Engineer: The target is a dynein light chain from Oligohymenophorea: MASNQQQKEDPKEQQQQYKTFMGARVLWPPECADDILEGAIRETQDALKKFEIAREGQKIAEHLKKYMDDHFDPYWHVFFGKNFGCQAVHNKNRFIYFYIEKTAFLMYQTQ

The starting antibody Fv is: VH: EVQLVQSGAEVKKPGSSVKVSCKASGGTSIYGIVSWVRQAPGQGLEWMGAIDTFDDVTNYAQKFQGRVTITADESTSTAYMELSSLRSEDTAVYYCARQDHLFPGVTYWGQGTLVTVSS VL: NFMLTQPHSVSESPGKTVTISCTRSSGKIRILLLQWYQQRPGSAPTTVIYEGSKRPSGVPDRFSGSIDSSSNSASLTISGLKTEDEADYYCQSQEMFSYHLIFGGGTKLTVL

Predicted structure:
């Protein structure tokens, strides 16, 4: 008798590296308060409707930084693009990373 | 104008399966979240499940877990919902619904597919 | 998950104003995740309000939406009622980070 005891693993799928909110794929779990994250995503969508990302990227970054500083206290830093690496020190619960389509948006607050 | 066009009405026997298609037209892909929602005669809207076409991750309402399979084929801009082990209470109009990445909530509804399950 | 409760039916005369409520059972109602759909008989639903108060292109400005945080509810208000407004109206919301669309039970609007 062939003794092949296959150990069943727990179903894996509670683990999803990204979850969607309002059309943004957010790195899960988020390291940001819900209200701040909501505001960041919503304002990014508004900026993408107002500005062309291929030609007006600086305007988008300026708009988003101003919004975050004005609504959630300075000093926020805003990056977006398709291919980049980042290593940063940031305030606790003030790190935002999400995709809209294939563009990554990274925002974090420092002192 | 963007449209979601669903496959035609079906009449099914209890215990069989149905697969409804939902094709995006008007120059857009099926990219994003595609939900399936049904409506029994005279009743309200009931969410069945969704697929995120970015990574093909599916989520199903507990009521349908094990009986529903949602898939998408981005090359043909078509999503599918298959419901197995049909019962008479599965008689309903089945809708596909899409959320846009820049417009929250359900942006577009398909025209609906009537599935009638009878002996 | 939470529930959204709507009145089963409302009625009002042409030219008048009607308000349809939508109350969330648990957790705070979130304006950014609150939609209203109109469904005429035999037709698919269509969006008349999104993000609690915004109108899609083509929806008349006599349709308006609001949120009342103290009662944890949303309202759809239709002024200047027309007979073509006779339809079923559904509110819809979801949790942040959930794909699960939660619908209210629907409200049948009769214009008499």

Where do they meet?

Analyst: Numbering runs sequentially along each chain; H: and L: mark the antibody's heavy and light chains, and unprefixed residues are the target's. The antibody covers strand residues including Thr20, Phe21 and Arg25, loop residues including Met22 and Glu101, and a helix bearing Glu38 and Arg42. All structures and binding changes here are computed, with no measurement to confirm them.

Engineer: Tell me whether H:F54L, H:V57P and L:R30V together affect binding.

Analyst: H:Phe54 rests against Arg25, H:Val57 grazes Gln16, and L:Arg30 forms a salt bridge with Glu38. Predicted binding doesn't appear to change. The leucine meets Glu101, while the bridge and hydrogen bonds to Thr20 and Glu101 disappear, suggesting these are dispensable here. The starting design remains our reference.

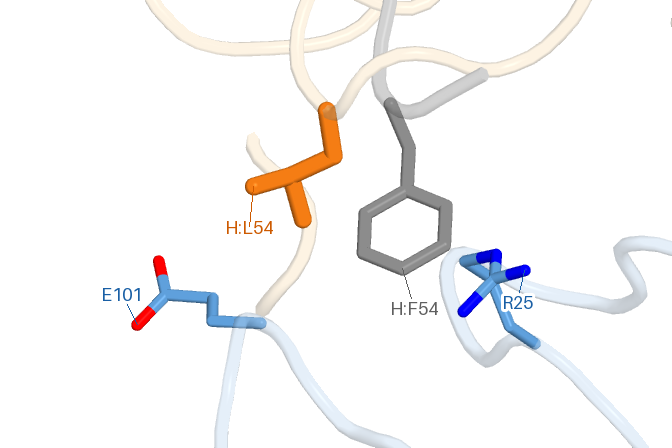
H:F54L with Arg25 and Glu101, showing the old side chain in gray, the new in orange and target residues in blue. Only one of the repeated predictions is pictured each time, with dashes for its possible hydrogen bonds; some don't hold up in repeat predictions, and the text doesn't count them.

Engineer: Up, down, or flat: binding after H:D52Y with H:P104G?

Analyst: H:Asp52 hydrogen-bonds to Thr20, and H:Pro104 lies against Met22. Predicted binding is far down, and no reliable pose emerges. Tyrosine may crowd the site, or glycine may loosen CDR-H3.

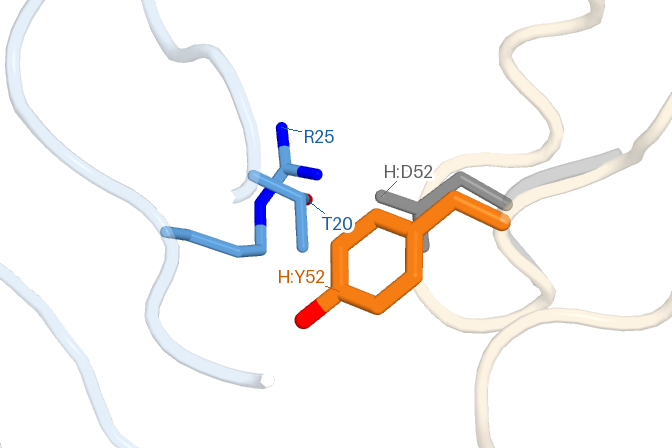
H:D52Y laid onto the reference pose, with Thr20 and Arg25.

Engineer: Explain briefly how H:D100E with H:F103D changes binding.

Analyst: Neither original residue touches the target steadily. The pair boosts predicted binding and becomes the reference. H:Glu100 still makes no lasting contact, but H:Asp103 bridges to Arg42 and Lys49, so complementing the helix's positive charges may contribute.

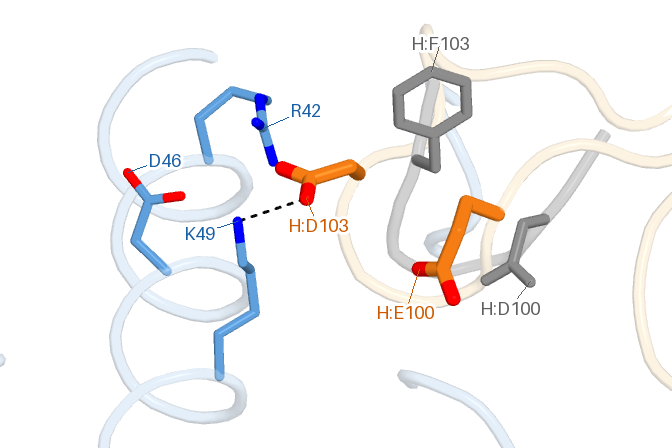
H:F103D and H:D100E with Arg42, Asp46 and Lys49.

Engineer: What's the binding outcome of H:D103G, H:P104E and L:R30L?

Analyst: H:Asp103 holds those bridges, H:Pro104 touches Met22 and Gln45, and L:Arg30 pairs with Glu38. No meaningful shift is predicted, so the reference stays. The antibody repositions, with H:Glu104 against Met22 and L:Leu30 against Asp34, Asp35 and Glu38. A new backbone hydrogen bond between H:Leu102 and Met22 may help offset the lost bridges.

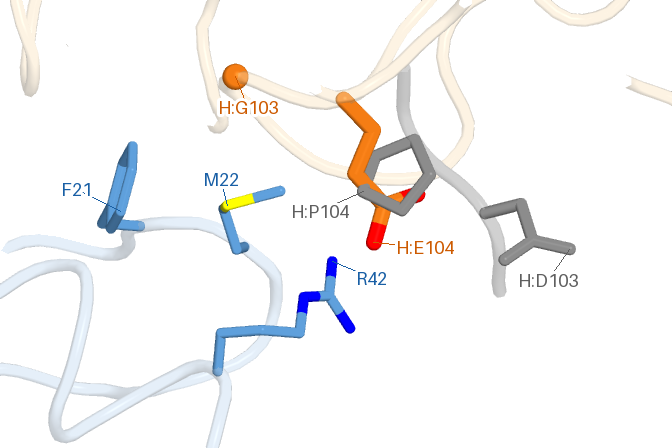
H:P104E and H:D103G with Phe21, Met22 and Arg42, the reference laid onto the new pose.

Engineer: Should H:P104A be considered a gain-of-binding mutant?

Analyst: It replaces only the proline against Met22 and Gln45. No, it is predicted to lose binding heavily, with no dependable pose. The ring probably shapes the loop, although glutamate is tolerated alongside other mutations in a shifted pose.

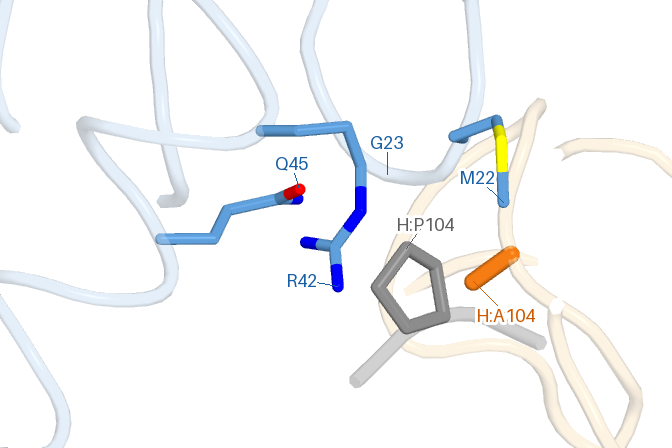
H:P104A laid onto the reference pose, with Met22, Gly23, Arg42 and Gln45.

Engineer: Tell me whether H:I33V with L:M96Q affects binding.

Analyst: H:Ile33 touches Thr20, and L:Met96 touches Phe21, Asp34 and Glu38. Modelled binding seems unaffected, and the reference stands. Valine keeps Thr20, while glutamine keeps only Phe21. A new hydrogen bond from L:Tyr99 to the Thr20 backbone may compensate.

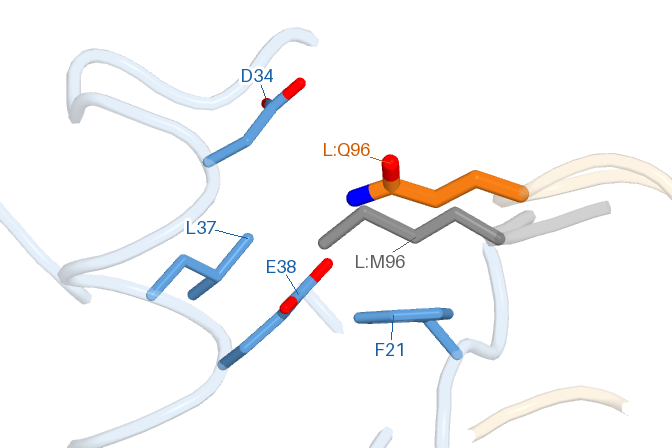
L:M96Q with Phe21, Asp34, Leu37 and Glu38.

Engineer: Up, down, or flat after H:G105S?

Analyst: H:Gly105 has no stable target contact. The prediction is flat, so glycine stays. Serine just brushes Met22, and gains and losses elsewhere apparently balance.

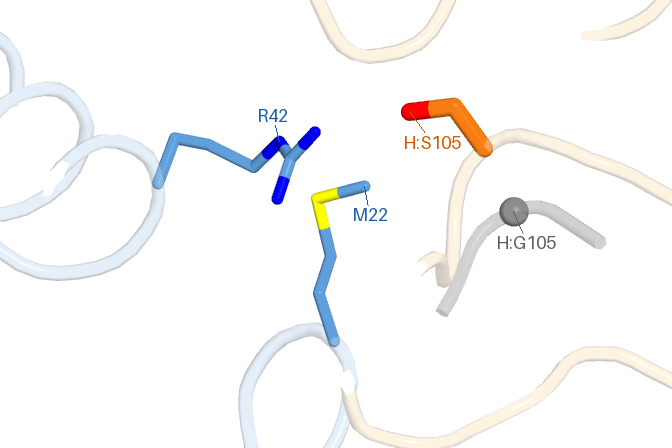
H:G105S with Met22 and Arg42.

Engineer: Explain how L:L33M with L:Q94E changes binding.

Analyst: L:Leu33 sits against Phe21 and Met22, while L:Gln94 has no steady partner. The pair boosts computed binding and is carried forward. Methionine touches Phe21, and glutamate remains without a partner. The benefit may be indirect, through CDR-L3: L:Phe97 gains Pro30, and L:Tyr99 hydrogen-bonds to the Thr20 backbone.

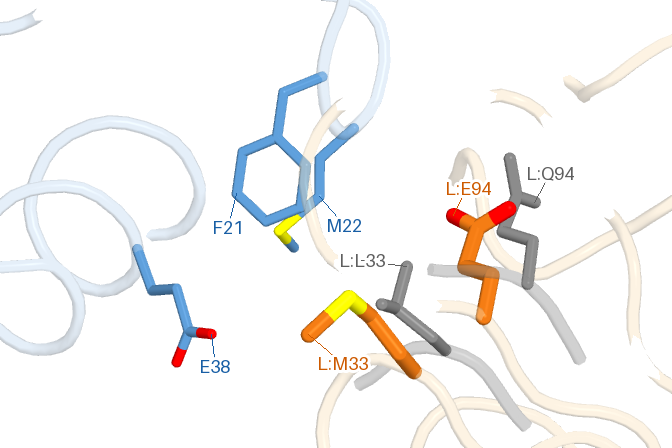
L:L33M and L:Q94E with Phe21, Met22 and Glu38.

Engineer: What's the outcome of H:F54R with L:L32E?

Analyst: H:Phe54 leans on Arg25, and L:Leu32 on Met22, Glu38 and Arg42. A large reduction is predicted, without a trustworthy pose. Each mutation could put like charges together: arginine beside Arg25, glutamate beside Glu38.

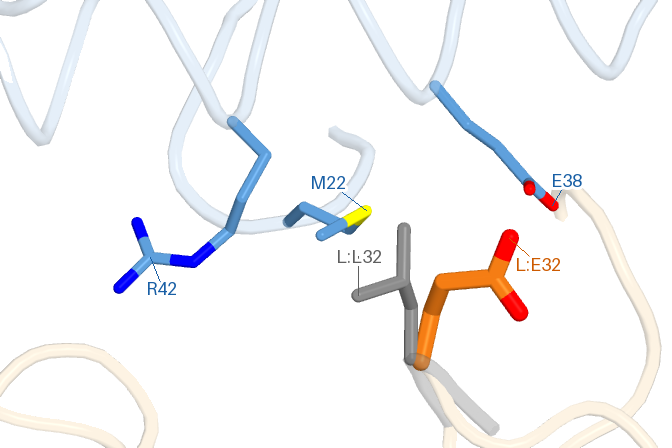
L:L32E laid onto the reference pose, with Met22, Glu38 and Arg42.

Engineer: Does H:D52E with L:Y99K count as a gain of binding?

Analyst: Both original residues hydrogen-bond to Thr20. No, the mutant loses predicted binding. Glutamate keeps its bond and reaches Arg25, while lysine touches Thr20 without one. H:Leu102 also loses its backbone bond to Arg42. Lysine's charge may suit the neighborhood of Lys19 poorly, but neither mutation is isolated.

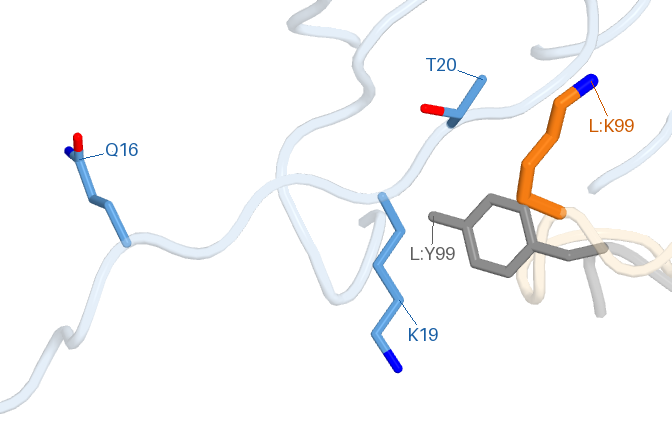
L:Y99K with Gln16, Lys19 and Thr20.

Engineer: Tell me whether H:H101Q, H:D103W and L:M33L affect binding.

Analyst: H:His101 touches Glu101, H:Asp103 pairs with Arg42 and Lys49, and L:Met33 meets Phe21. They seem to: predicted binding weakens sharply. With no credible pose, crowding by tryptophan is only one possible cause.

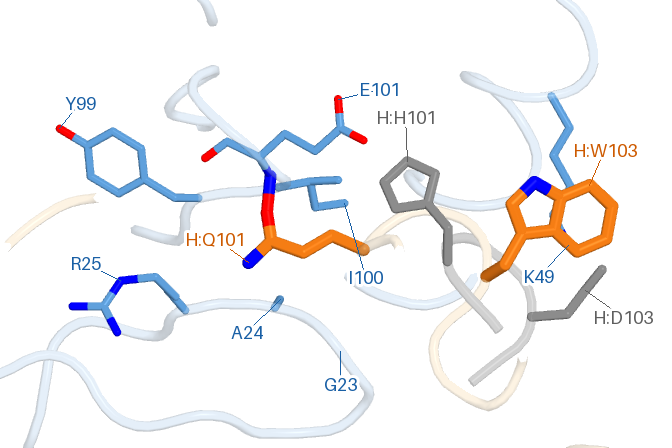
H:H101Q and H:D103W with target residues including Arg25, Lys49, Ile100 and Glu101.

Engineer: Up, down, or flat after H:D103F alone?

Analyst: The aspartate bridges Arg42 and Lys49, though close to the like-charged Asp46. Predicted binding is down. Phenylalanine rests on Lys49 without either bridge, suggesting that this charged patch prefers a polar partner.

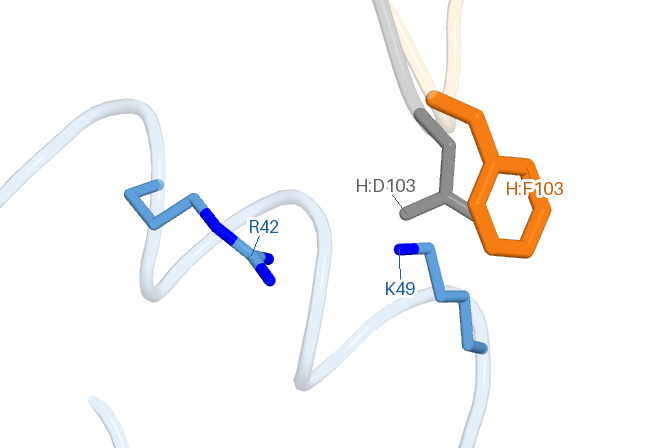
H:D103F with Arg42 and Lys49.

Engineer: Explain how H:P104L with L:M96Y changes binding.

Analyst: H:Pro104 contacts Met22 and Gln45, and L:Met96 contacts Phe21 and Asp34. The pair severely erodes modelled binding and leaves the pose uncertain. Losing proline could suffice, judging by the alanine mutant, but tyrosine's bulk may contribute.

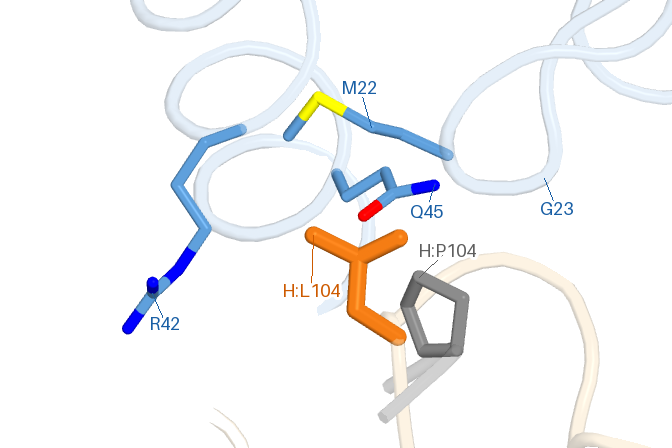
H:P104L with Met22, Gly23, Arg42 and Gln45.

Engineer: What's the outcome of H:D103T?

Analyst: Again, the aspartate pairs with Arg42 and Lys49 near Asp46. An improvement is predicted, making this the reference. Threonine hydrogen-bonds to Lys49, and H:Pro104 gains contact with Arg42. A small neutral side chain probably keeps a polar contact while escaping repulsion from Asp46.

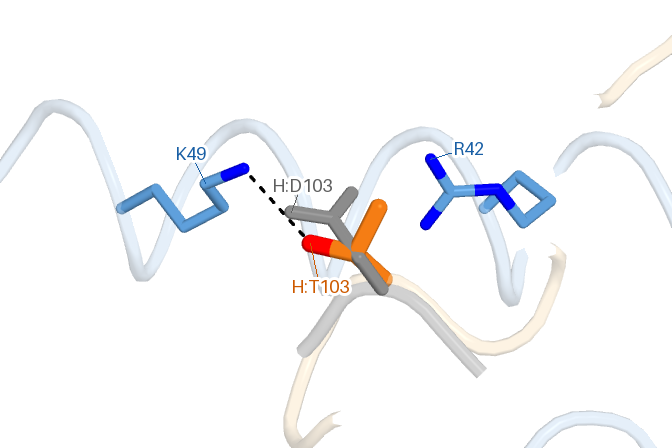
H:D103T with Arg42 and Lys49.

Engineer: Should H:T103F with L:Y99P be considered a gain?

Analyst: H:Thr103 hydrogen-bonds to Lys49, and L:Tyr99 to the Thr20 backbone. No, it is expected to lose binding. Both replacements touch the same partners without those bonds. That fits phenylalanine's earlier result, leaving proline's share unclear.

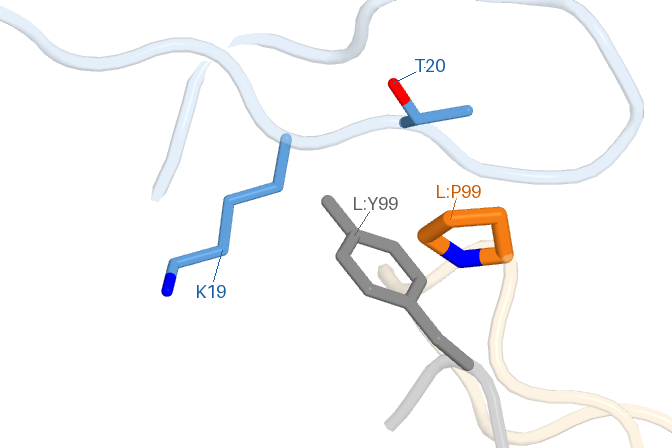
L:Y99P with Lys19 and Thr20.

Engineer: Tell me whether H:I30S, H:D56G and L:Y99P affect binding.

Analyst: H:Ile30 and H:Asp56 lack steady contacts, while L:Tyr99 touches Thr20 and bonds to its backbone. They seem to: predicted binding improves, giving a new reference. Proline stays against Thr20, and neither serine nor glycine engages the target steadily. The pose shifts, bringing H:Ser29, H:Tyr31 and H:Phe54 onto Glu101 as H:Ile33 and H:Asp52 leave Thr20. That exchange may explain the gain, but no single mutation can take credit.

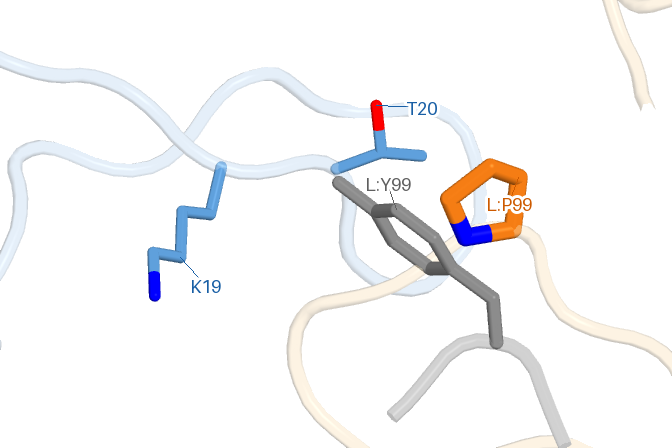
L:Y99P with Lys19 and Thr20.

Engineer: Which design comes out best overall?

Analyst: This one, predicted to bind far better than the start. It carries H:I30S, H:D56G, H:D100E, H:F103T, L:L33M, L:Q94E and L:Y99P: VH: EVQLVQSGAEVKKPGSSVKVSCKASGGTSSYGIVSWVRQAPGQGLEWMGAIDTFDGVTNYAQKFQGRVTITADESTSTAYMELSSLRSEDTAVYYCARQEHLTPGVTYWGQGTLVTVSS VL: NFMLTQPHSVSESPGKTVTISCTRSSGKIRILMLQWYQQRPGSAPTTVIYEGSKRPSGVPDRFSGSIDSSSNSASLTISGLKTEDEADYYCQSEEMFSPHLIFGGGTKLTVL

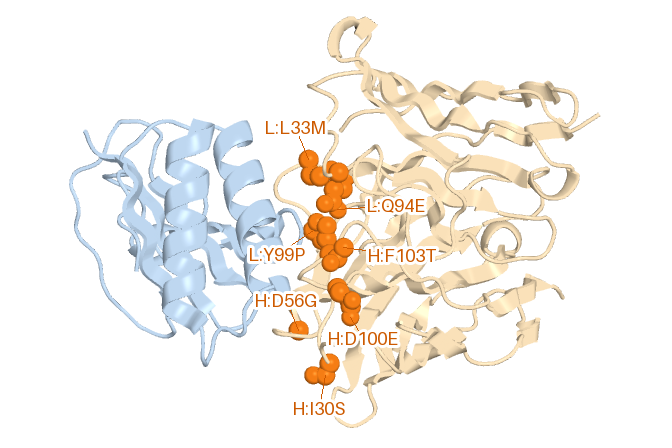
The final complex, with the target pale blue, the antibody pale orange and side chains that differ from the start as orange spheres.

Engineer: What does this target want from a binder?

Analyst: The predictions favor a hydrophobic center over Phe21 and Met22, supplied by L:Leu32, L:Met33, L:Met96, L:Phe97 and H:Pro104. Around it, they favor a small polar residue at H:103 facing Lys49, with threonine ahead of aspartate and aspartate ahead of phenylalanine. The best model also surrounds Glu101 with hydrogen bonds and aromatic rings, and lays H:Leu102 along the helix. At the edges, L:Glu51 pairs with Arg42, H:Asp55 with Arg25, and L:Arg30 with Asp35 and Glu38, although mutants lacking that arginine can hold level.

The predictions argue against alanine at H:104 and phenylalanine at H:103. From combined mutations, and so less certainly, they also disfavor glycine or leucine at H:104, tryptophan at H:103, positive charge at H:54 or L:99, and negative charge at L:32.